Substitutions in a nanobody against a TF-B3 domain protein from Dovyalis caffra

The target is a TF-B3 domain-containing protein from the plant Dovyalis caffra; B3 domains are best known as plant DNA-binding modules. The site considered here poses a mixed chemical problem. Its strands carry positive charge at R47, R50, R52 and K65, yet among them lie the aromatic rings of F34 and Y38 and the greasy side chains of V35, L46 and V48, with acidic D28 and D36 close by. A binder must answer charge with charge, cover the greasy patches, and give each polar group a partner.

Target sequence: MLVFSKELKDTDLRVRFSFPTSSLRHLDFGGNNFVDLYVKDSSDELRVIRCRKRDGEYDKPVLSKGWLQFVSDYNLRVADKVVLLREDDPHLGSQFRIEAKRKIILYGEETWGDVARDN

The binder is a nanobody of 116 residues, numbered sequentially along the chain rather than by an antibody scheme. Three loops, CDR1, CDR2 and CDR3, do most of the reaching, helped by parts of the framework.

Starting binder sequence: EVQLVESGGGQVETGGSLRLSCQASGSFSDDDSLAWFRQRPGKEREFVATIPGNGKGATYGSSVKGRFTISRDNAKSTVYLQMNSLKPEDTAVYYCYAIVNNVPSWGQGTQVTVSS

Co-folded model of the target and the binder:
């Protein structure tokens, strides 16, 4: 199930990722103002990314702890796309997956390609 | 990297209870991320439970919610998993997972076997 798909802006990379507010319905905060998401990336590495609600009435939620490390590990750039998925299994529970995509030219056509982790 | 050592695994009958412990080599802070995972035979490692540093807002995988309780005692550098109403499908190796000072660590795992 798609939680969000978002093209990155400069502020998402430099400061903090602005989390789409409509996507909060997919998260369980357990009565707290933040939740740690245990997310598998495309290299099958488990990482923790924190989603936090902010106090301001018009402030969007953010990804904070763990986000900039993900940006660094994948060398993400403006206009790259990040996709967060939740796979629900009635026997295994929920599994978050995160993917990064970048526009590439394939046979003369722009398409979304996977961003690989170098290390 | 902190060292994590799980204990408390073993064999138990369906409907029984076990309490797992995870001892860390270093202190936990409120900002650290603490969780339990498990790996059932032939399956990938799956999320079980996590608890925030302030001890409020624990969240659980859907298959264990209402039966398992995660807790932490920062003074003892320990994370617990209380497992009640155990079922054969809970048979797995249970792993402690922590991110301390932005460095992830896994425990070695402890086997839980639930018999019919």
């Amino acid at each position: 199930m798609l939680v969000f798909s978002k093209e990155l802006k400069d502020t998402d990379l430099r400061v903090r990722f602005s989390f789409p507010t409509s996507s909060l319905r997919h998260l369980d905060f357990g009565g707290n103002n933040f939740v740690d998401l245990y997310v598998k990336d495309s290299s099958d590495e488990l990482r923790v990314i924190r989603c936090r609600k902010r106090d301001g009435e018009y402030d969007k939620p953010v990804l904070s702890k763990g986000w900039l490390q993900f940006v660094s590990d994948y060398n993400l750039r403006v206009a790259d796309k990040v996709v967060l998925l939740r796979e629900d299994d009635p026997h295994l529970g929920s599994q978050f997956r995160i993917e990064a995509k970048r526009k590439i030219i394939l046979y003369g056509e722009e398409t979304w390609g996977d961003v690989a982790r170098d290390n | 990297e902190v060292q994590l050592v799980e204990s408390g695994g073993g064999q138990v009958e369906t409907g029984g209870s076990l309490r797992l412990s995870c001892q860390a080599s270093g202190s936990f802070s409120d900002d650290d991320s603490l969780a339990w995972f498990r790996q059932r035979p032939g399956k990938e490692r799956e999320f079980v439970a996590t608890i925030p540093g302030n001890g409020k807002g624990a969240t659980y995988g859907s298959s264990v919610k209402g039966r398992f309780t995660i807790s932490r005692d920062n003074a003892k550098s320990t994370v617990y998993l209380q497992m009640n109403s155990l079922k054969p499908e809970d048979t797995a190796v249970y792993y402690c997972y922590a991110i301390v000072n932005n460095v992830p660590s896994w425990g070695q795992g402890t086997q839980v076997t639930v018999s019919s």

The structures and the binding outcomes below were all estimated by computation, and none has been measured. Each round tested one or more substitutions on the best design so far, called the baseline.

1. The D31T variant was predicted to bind the target less avidly than the baseline, which stayed as it was. Binder D31, in CDR1, had made a salt bridge with target R50 and backbone hydrogen bonds to R50 and K65. T31 kept no steady contact, although F47 in the framework newly touched target S94. Threonine has no charge to offer R50, which probably explains part of the loss.

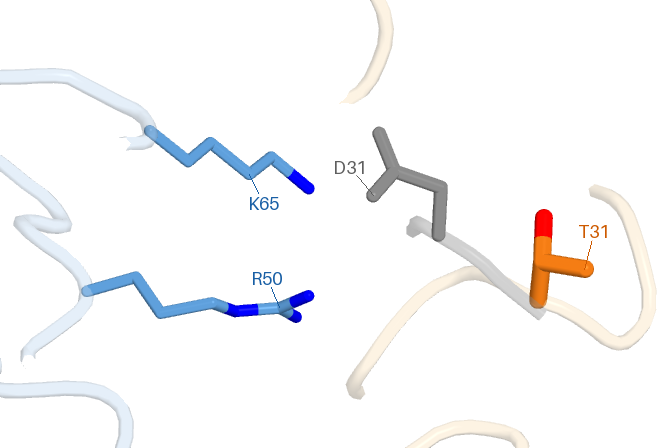
Close-up of D31T, with the old side chain in gray, the new one in orange and target residues R50 and K65 in blue. These views use one predicted model apiece and draw its polar contacts as dashes; some don't hold up in repeat predictions, and the text doesn't count them.

2. With S33R/N102P, the complex was predicted to form far less readily, so the baseline was kept. S33, in CDR1, had hydrogen-bonded to target D36 and K65, while N102 in CDR3 only grazed K65. The model could not place the variant with confidence. A positive arginine near K65 and R50 may have been repelled, but the two substitutions were not tested apart.

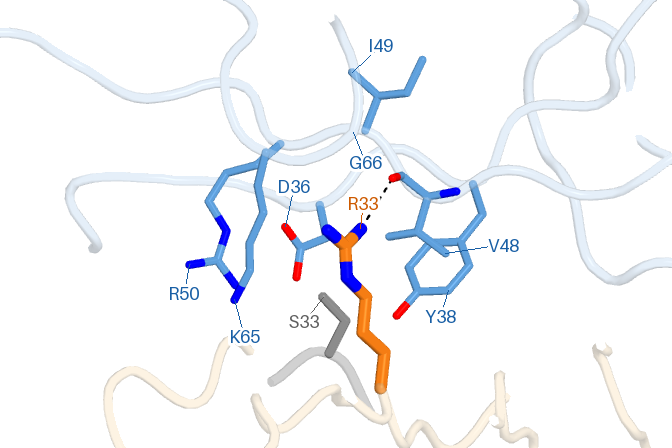
Close-up of S33R beside target residues D36, Y38, V48, I49, R50, K65 and G66.

3. Under I99P, predicted binding to the target was worse, and the baseline did not change. I99, in CDR3, rested against target V48, and P99 did the same. Nearby, D32 gained a salt bridge with K65 while D31 lost its backbone hydrogen bond to that residue. With one contact gained and one lost, the interface does not clearly explain the result.

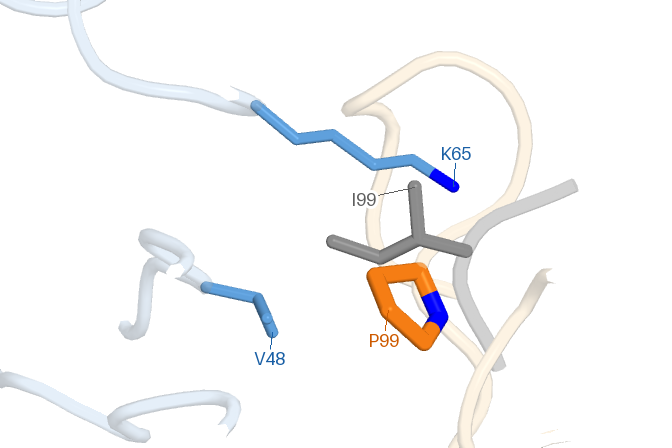
Close-up of I99P beside target residues V48 and K65.

4. Predicted binding after T50R deteriorated, leaving the baseline in place. T50, in CDR2, had both touched target Y38 and hydrogen-bonded to it. The binder's new R50 still lay against Y38, but its hydrogen bonds went to the backbone of L92 and G93, and the whole binder settled in a different pose. Arginine is much larger than threonine, so it may not have fitted the original arrangement.

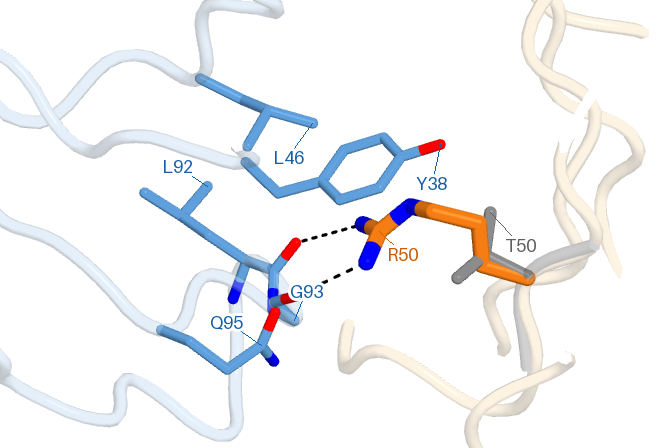
Close-up of T50R, with the old binder laid onto the new pose, beside target residues Y38, L46, L92, G93 and Q95.

5. Under S33L, predicted affinity for the target went down sharply, and the baseline stood. This substitution tested position 33 alone. The serine's hydrogen bonds to target D36 and K65 had no replacement that the model could place reliably. Leucine's side chain cannot hydrogen-bond, a likely handicap between an acidic and a basic residue.

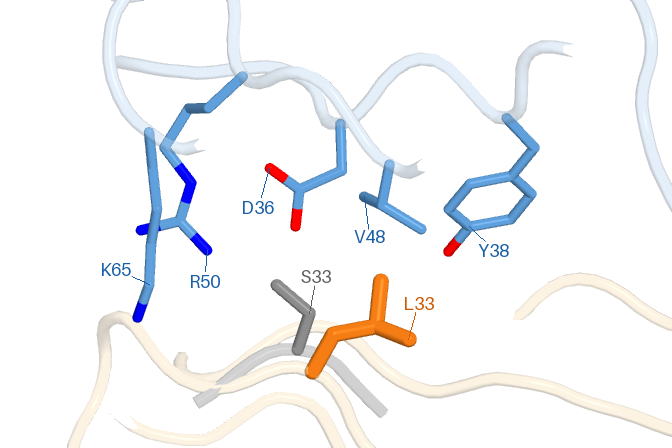
Close-up of S33L beside target residues D36, Y38, V48, R50 and K65.

6. Edited by G57A/Y97I/I99P, the binder was expected to bind the target about as strongly as before; the baseline was retained. In CDR2, A57 now touched D28, where G57 had only skimmed F29, G30 and N32. In CDR3, I97 kept the contact with Y38 but not the one with L46, and P99 stayed on V48. The pose shifted: D31 gave up its salt bridge with R50 and its backbone bond to K65 for contact with F34, E46 in the framework left L92, and D32 formed a salt bridge with R50 but came near the like charge of D36. These gains and losses may roughly cancel, and no single substitution can be credited.

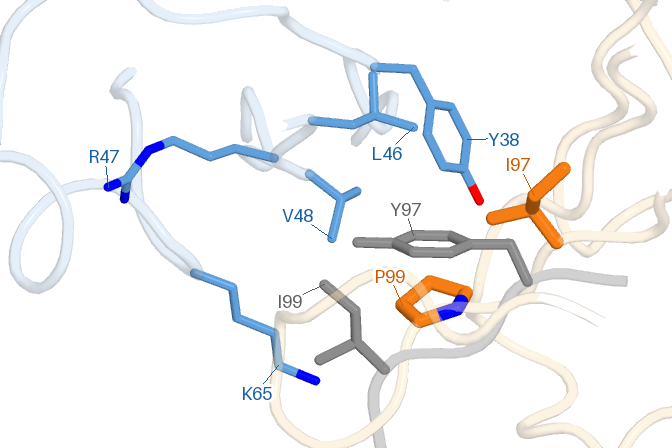
Close-up of Y97I and I99P beside target residues Y38, L46, R47, V48 and K65.

7. The A58K/I99V/N101D variant was predicted to bind about as well as the baseline, which was not replaced. K58, in CDR2, was as marginal near G30 as A58 had been; V99 still met V48; and position 101, in CDR3, had no steady contact before or after. Elsewhere Y97 gained a hydrogen bond to the backbone of L46, and N102 touched and hydrogen-bonded to Q69, while D31 lost its salt bridge with R50 and its backbone bond to K65. Valine and isoleucine are both greasy, which may be why V48 accepted either.

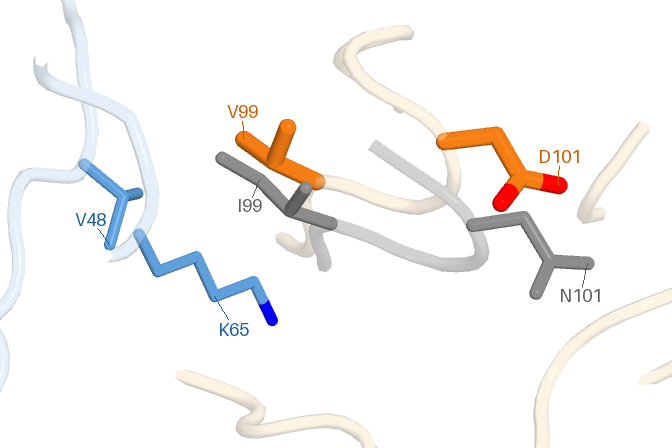
Close-up of I99V and N101D beside target residues V48 and K65.

8. With Y97D, the complex was predicted to form far less readily, and the baseline remained. Y97, in CDR3, had covered target Y38 and L46. No reliable placement emerged for D97. A charged aspartate probably suits that largely greasy surface poorly.

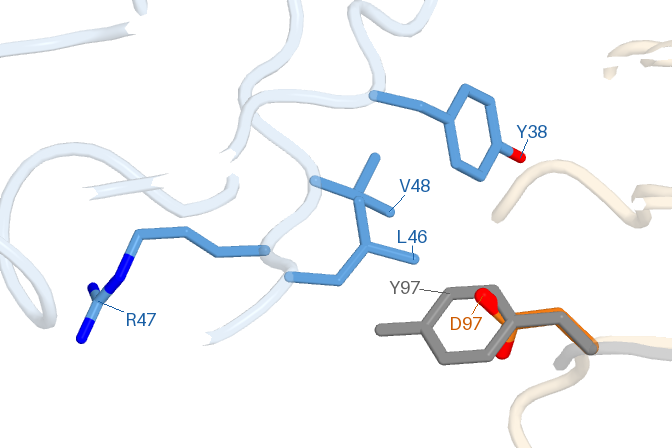
Close-up of Y97D, with the variant laid onto the earlier design's pose, beside target residues Y38, L46, R47 and V48.

9. Under D31L/D32A, predicted binding was far worse, so the baseline held. Both residues sit in CDR1: D31 had the salt bridge with R50 and the backbone bonds to R50 and K65, and D32 lay at the edge of the same two residues. The variant's pose was too uncertain to read in detail. Removing two negative charges beside two positive residues is a plausible cause, though the pair cannot be divided.

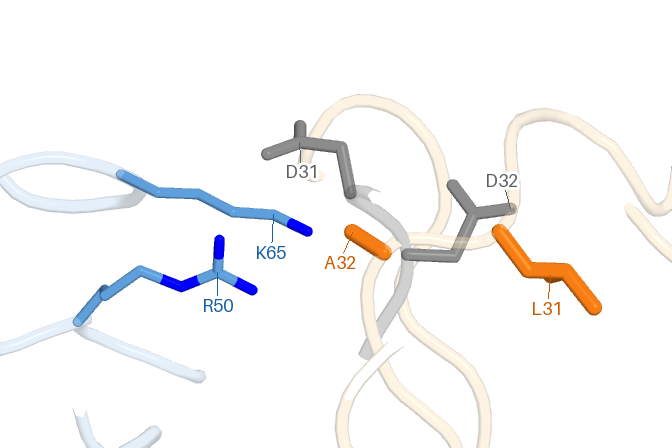
Close-up of D31L and D32A, with the variant laid onto the earlier design's pose, beside target residues R50 and K65.

10. Predicted binding after Y97L remained comparable, and the baseline was left unchanged. L97 still covered target Y38 but no longer L46, while neighboring I99 picked up a contact with Y38. Leucine is greasy too, which may be enough for this patch even without an aromatic ring.

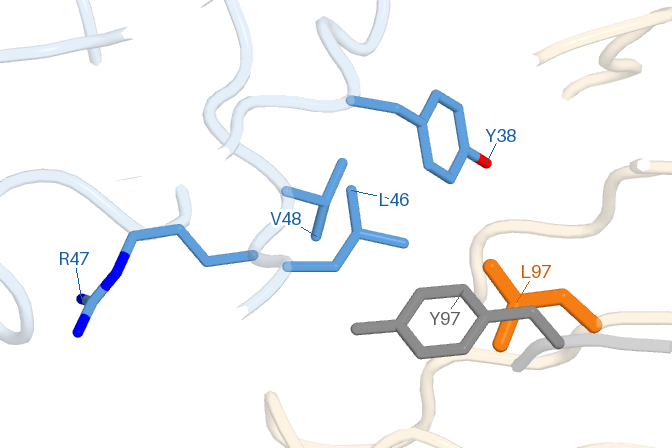
Close-up of Y97L beside target residues Y38, L46, R47 and V48.

11. Under D32Y, predicted affinity went down by a large margin, and the baseline persisted. D32, in CDR1, had only brushed target R50 and K65, yet with Y32 the model found no dependable pose. Tyrosine is bulkier and lacks aspartate's negative charge; either change could have hurt beside these basic residues.

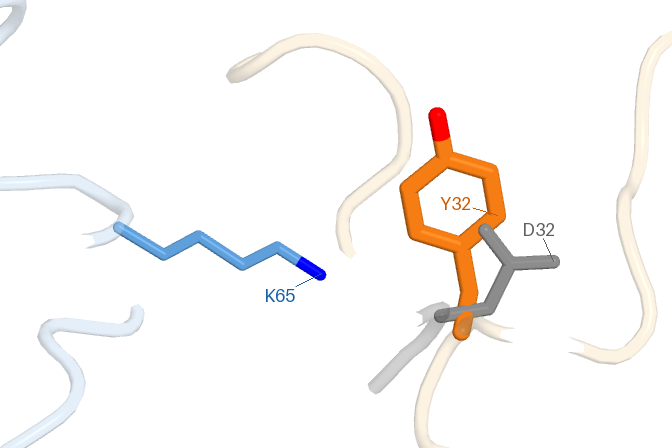
Close-up of D32Y, with the variant laid onto the earlier design's pose, beside target residue K65.

12. Edited by T50Y, the binder was expected to bind the target far less strongly, so the baseline carried on. T50 had paired with target Y38 through both contact and a hydrogen bond. With Y50 the placement became unreliable. As with arginine at this position, the larger side chain may have been too big for the space.

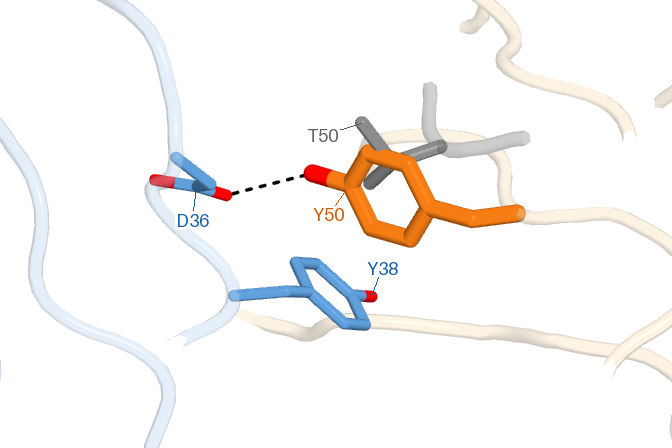
Close-up of T50Y beside target residues D36 and Y38.

13. The A35R variant was predicted to bind far less avidly than the baseline, which again stayed. A35, in CDR1, is a small residue lying against target Y38. R35 could not be placed with confidence. A long, charged side chain was probably a poor substitute for alanine in this close contact.

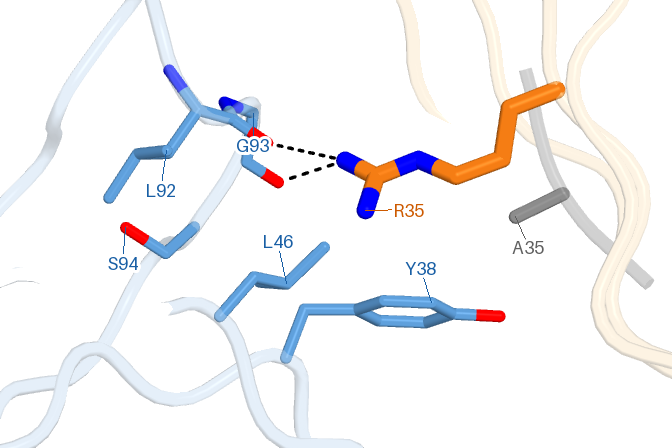
Close-up of A35R beside target residues Y38, L46, L92, G93 and S94.

14. With I99D, the complex was predicted to form more readily, and this variant became the new baseline. I99 had touched only V48. D99 kept that contact and added a salt bridge, a backbone hydrogen bond and side-chain contact, all with target K65. The new pairing of opposite charges is the likeliest reason for the gain.

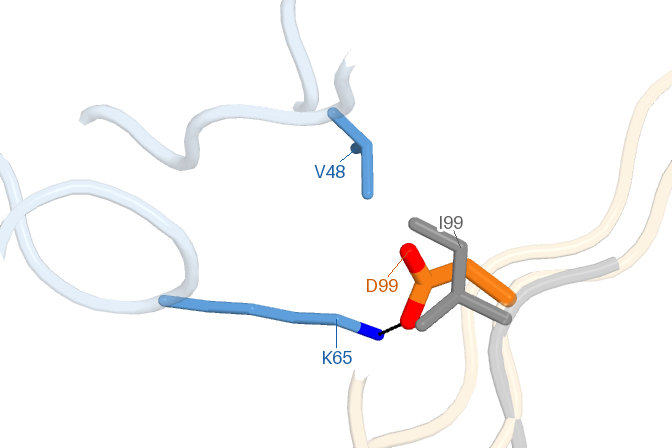
Close-up of I99D beside target residues V48 and K65.

15. Under P52G/K56N/P104Q, predicted binding was better, and the variant was carried forward as the baseline. In CDR2, G52 only skimmed F34 and R50 where P52 had rested on F34, and N56 lost K56's backbone bond to N32. In CDR3, Q104 now just reached L46. Around them, the backbones of D30 and D32 gained hydrogen bonds to R50, and that of G57 gained one to N32; D31's backbone bond to R50, S33's bond to K65 and T59's contact with D28 disappeared. The new backbone bonds may have helped, but the three substitutions cannot be ranked.

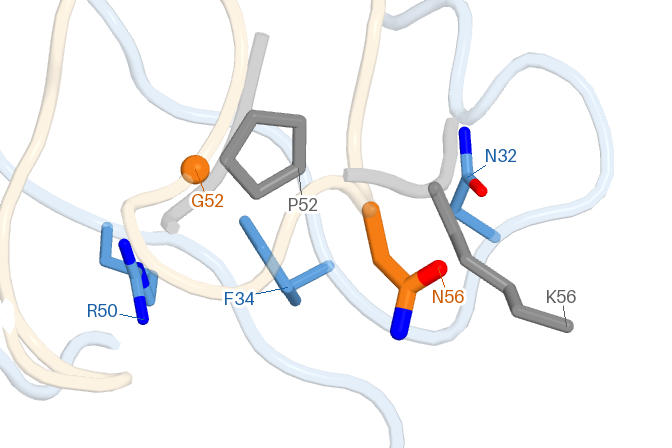
Close-up of P52G and K56N beside target residues N32, F34 and R50.

16. Predicted binding after T59N/Y97H improved, and this variant became the baseline. T59, in CDR2, had barely met D28 and V35; N59 hydrogen-bonded to the backbone of D28 and lay against V35. H97 touched Y38, L46 and V48 more lightly than Y97 had. S33 regained its bond to K65, and Q104 formed one to the backbone of L46, while framework R45 lost a backbone-to-backbone bond with G93. Asparagine's polar side chain probably helped at position 59, but the share due to histidine is unknown.

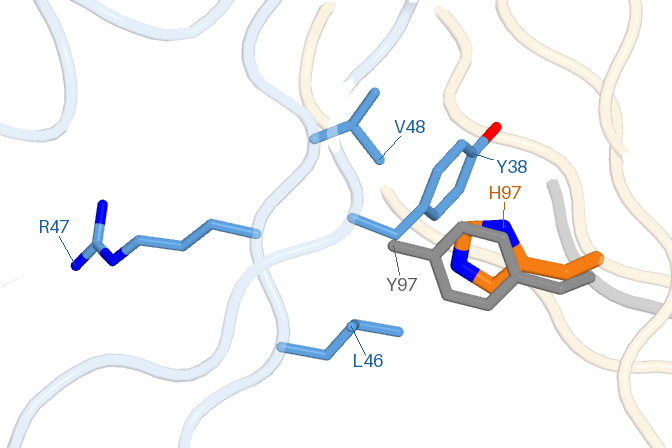
Close-up of Y97H beside target residues Y38, L46, R47 and V48.

17. Under D32E/L34R, predicted affinity went down sharply, and the baseline was kept. Both positions are in CDR1. E32 made a salt bridge with target K65 but gave up D32's backbone bond to R50; R34, like L34, barely met Y38. As the pose shifted, N56 gained a backbone bond to N32 and S33 touched D36, but D30 lost its backbone bond to R50, and D31 and S33 lost theirs to K65. One new salt bridge probably did not repay those losses, whichever substitution caused them.

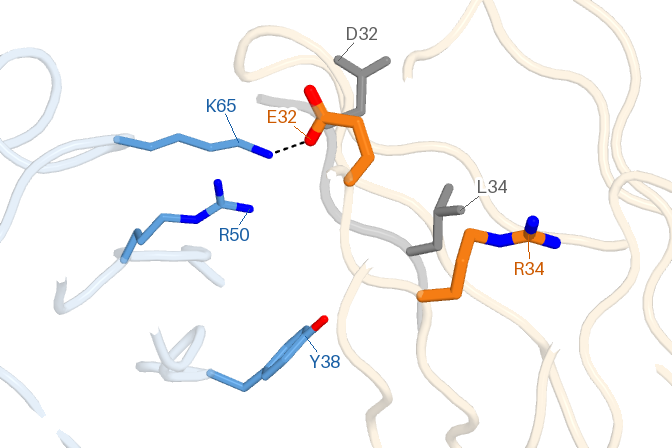
Close-up of D32E and L34R beside target residues Y38, R50 and K65.

18. Edited by G52L, the binder was expected to bind less strongly, and the baseline was unchanged. L52 made firmer contact than G52, resting on target N32 and V35, and binder R40 gained a hydrogen bond to H91. However, the salt bridge between framework K65 of the binder and target D28 was lost. That missing charge pair may outweigh the added greasy contact.

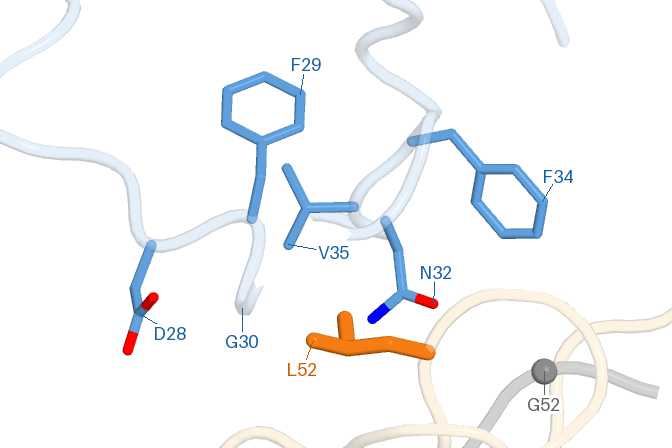
Close-up of G52L, with the old binder laid onto the new pose, beside target residues D28, F29, G30, N32, F34 and V35.

19. The S33H/T50P variant was predicted to bind far less avidly than the baseline, which was retained. H33 kept hydrogen bonds to D36 and R50 and touched D36, V48, R50 and K65, but lost S33's bond to K65. P50 still lay on Y38, without T50's hydrogen bond. D31 gained a salt bridge and a backbone bond with R50, and G53 a backbone-to-backbone bond with F34; binder K65 lost its salt bridge with D28, and D99 lost its backbone bond and side-chain contact with target K65. Proline's side chain cannot replace threonine's hydrogen bond, a probable part of the cost, but the two substitutions remain entangled.

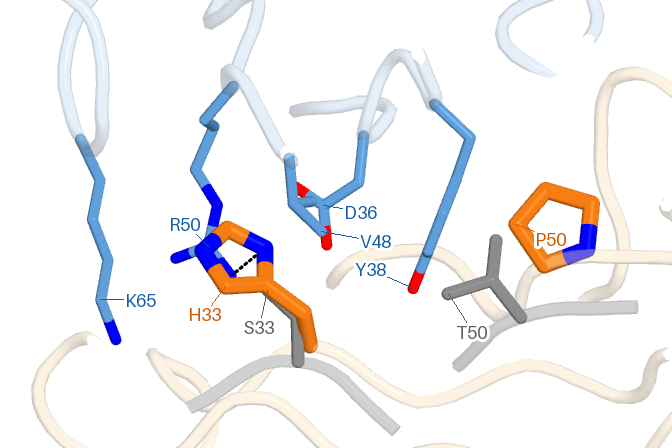
Close-up of S33H and T50P beside target residues D36, Y38, V48, R50 and K65.

The best design overall was therefore the one from round 16, carrying P52G, K56N, T59N, Y97H, I99D and P104Q. It was predicted to bind far better than the starting binder, with a confidently modelled interface.

Final binder sequence: EVQLVESGGGQVETGGSLRLSCQASGSFSDDDSLAWFRQRPGKEREFVATIGGNGNGANYGSSVKGRFTISRDNAKSTVYLQMNSLKPEDTAVYYCHADVNNVQSWGQGTQVTVSS

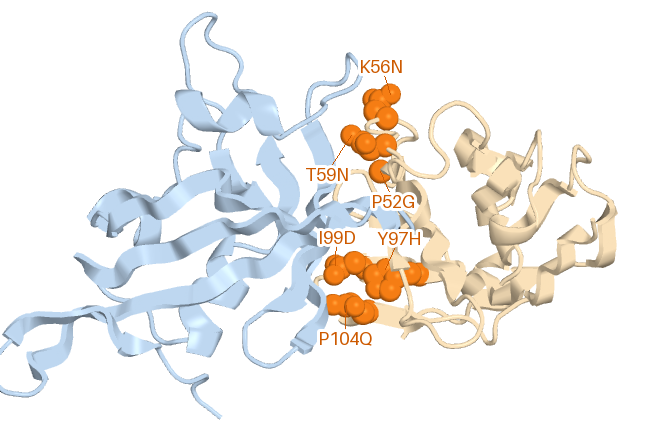
The whole final complex, with the target in pale blue, the binder in pale orange and the side chains that differ from the start as orange spheres.

What does this target want from a binder? Above all, the predictions favor negative charge facing R50 and K65. Aspartate at 99 gave the clearest single gain, and the aspartates at 31 and 32 are best left alone: each lost ground when replaced on its own, even though D31's salt bridge is absent from the final model, where its backbone holds K65.

Where the binder meets D36, R50 and K65 together, position 33 favors a small side chain able to hydrogen-bond. Leucine there fared far worse alone, as did arginine and histidine in combinations. Against Y38, threonine at 50 and alanine at 35 are favored, and large replacements should be avoided. Position 97 tolerated leucine but not aspartate; histidine arrived in an improved pair, so its own merit is unsettled.

At the edge near D28 and V35, asparagine at 59 looks useful, with the same caution about its partner. Glycine at 52 is favored over leucine, while its advantage over proline, like the value of N56 and Q104, was seen only in combination. The broader lesson is to match charge and size locally, and to check that a new contact does not cost the interface others elsewhere.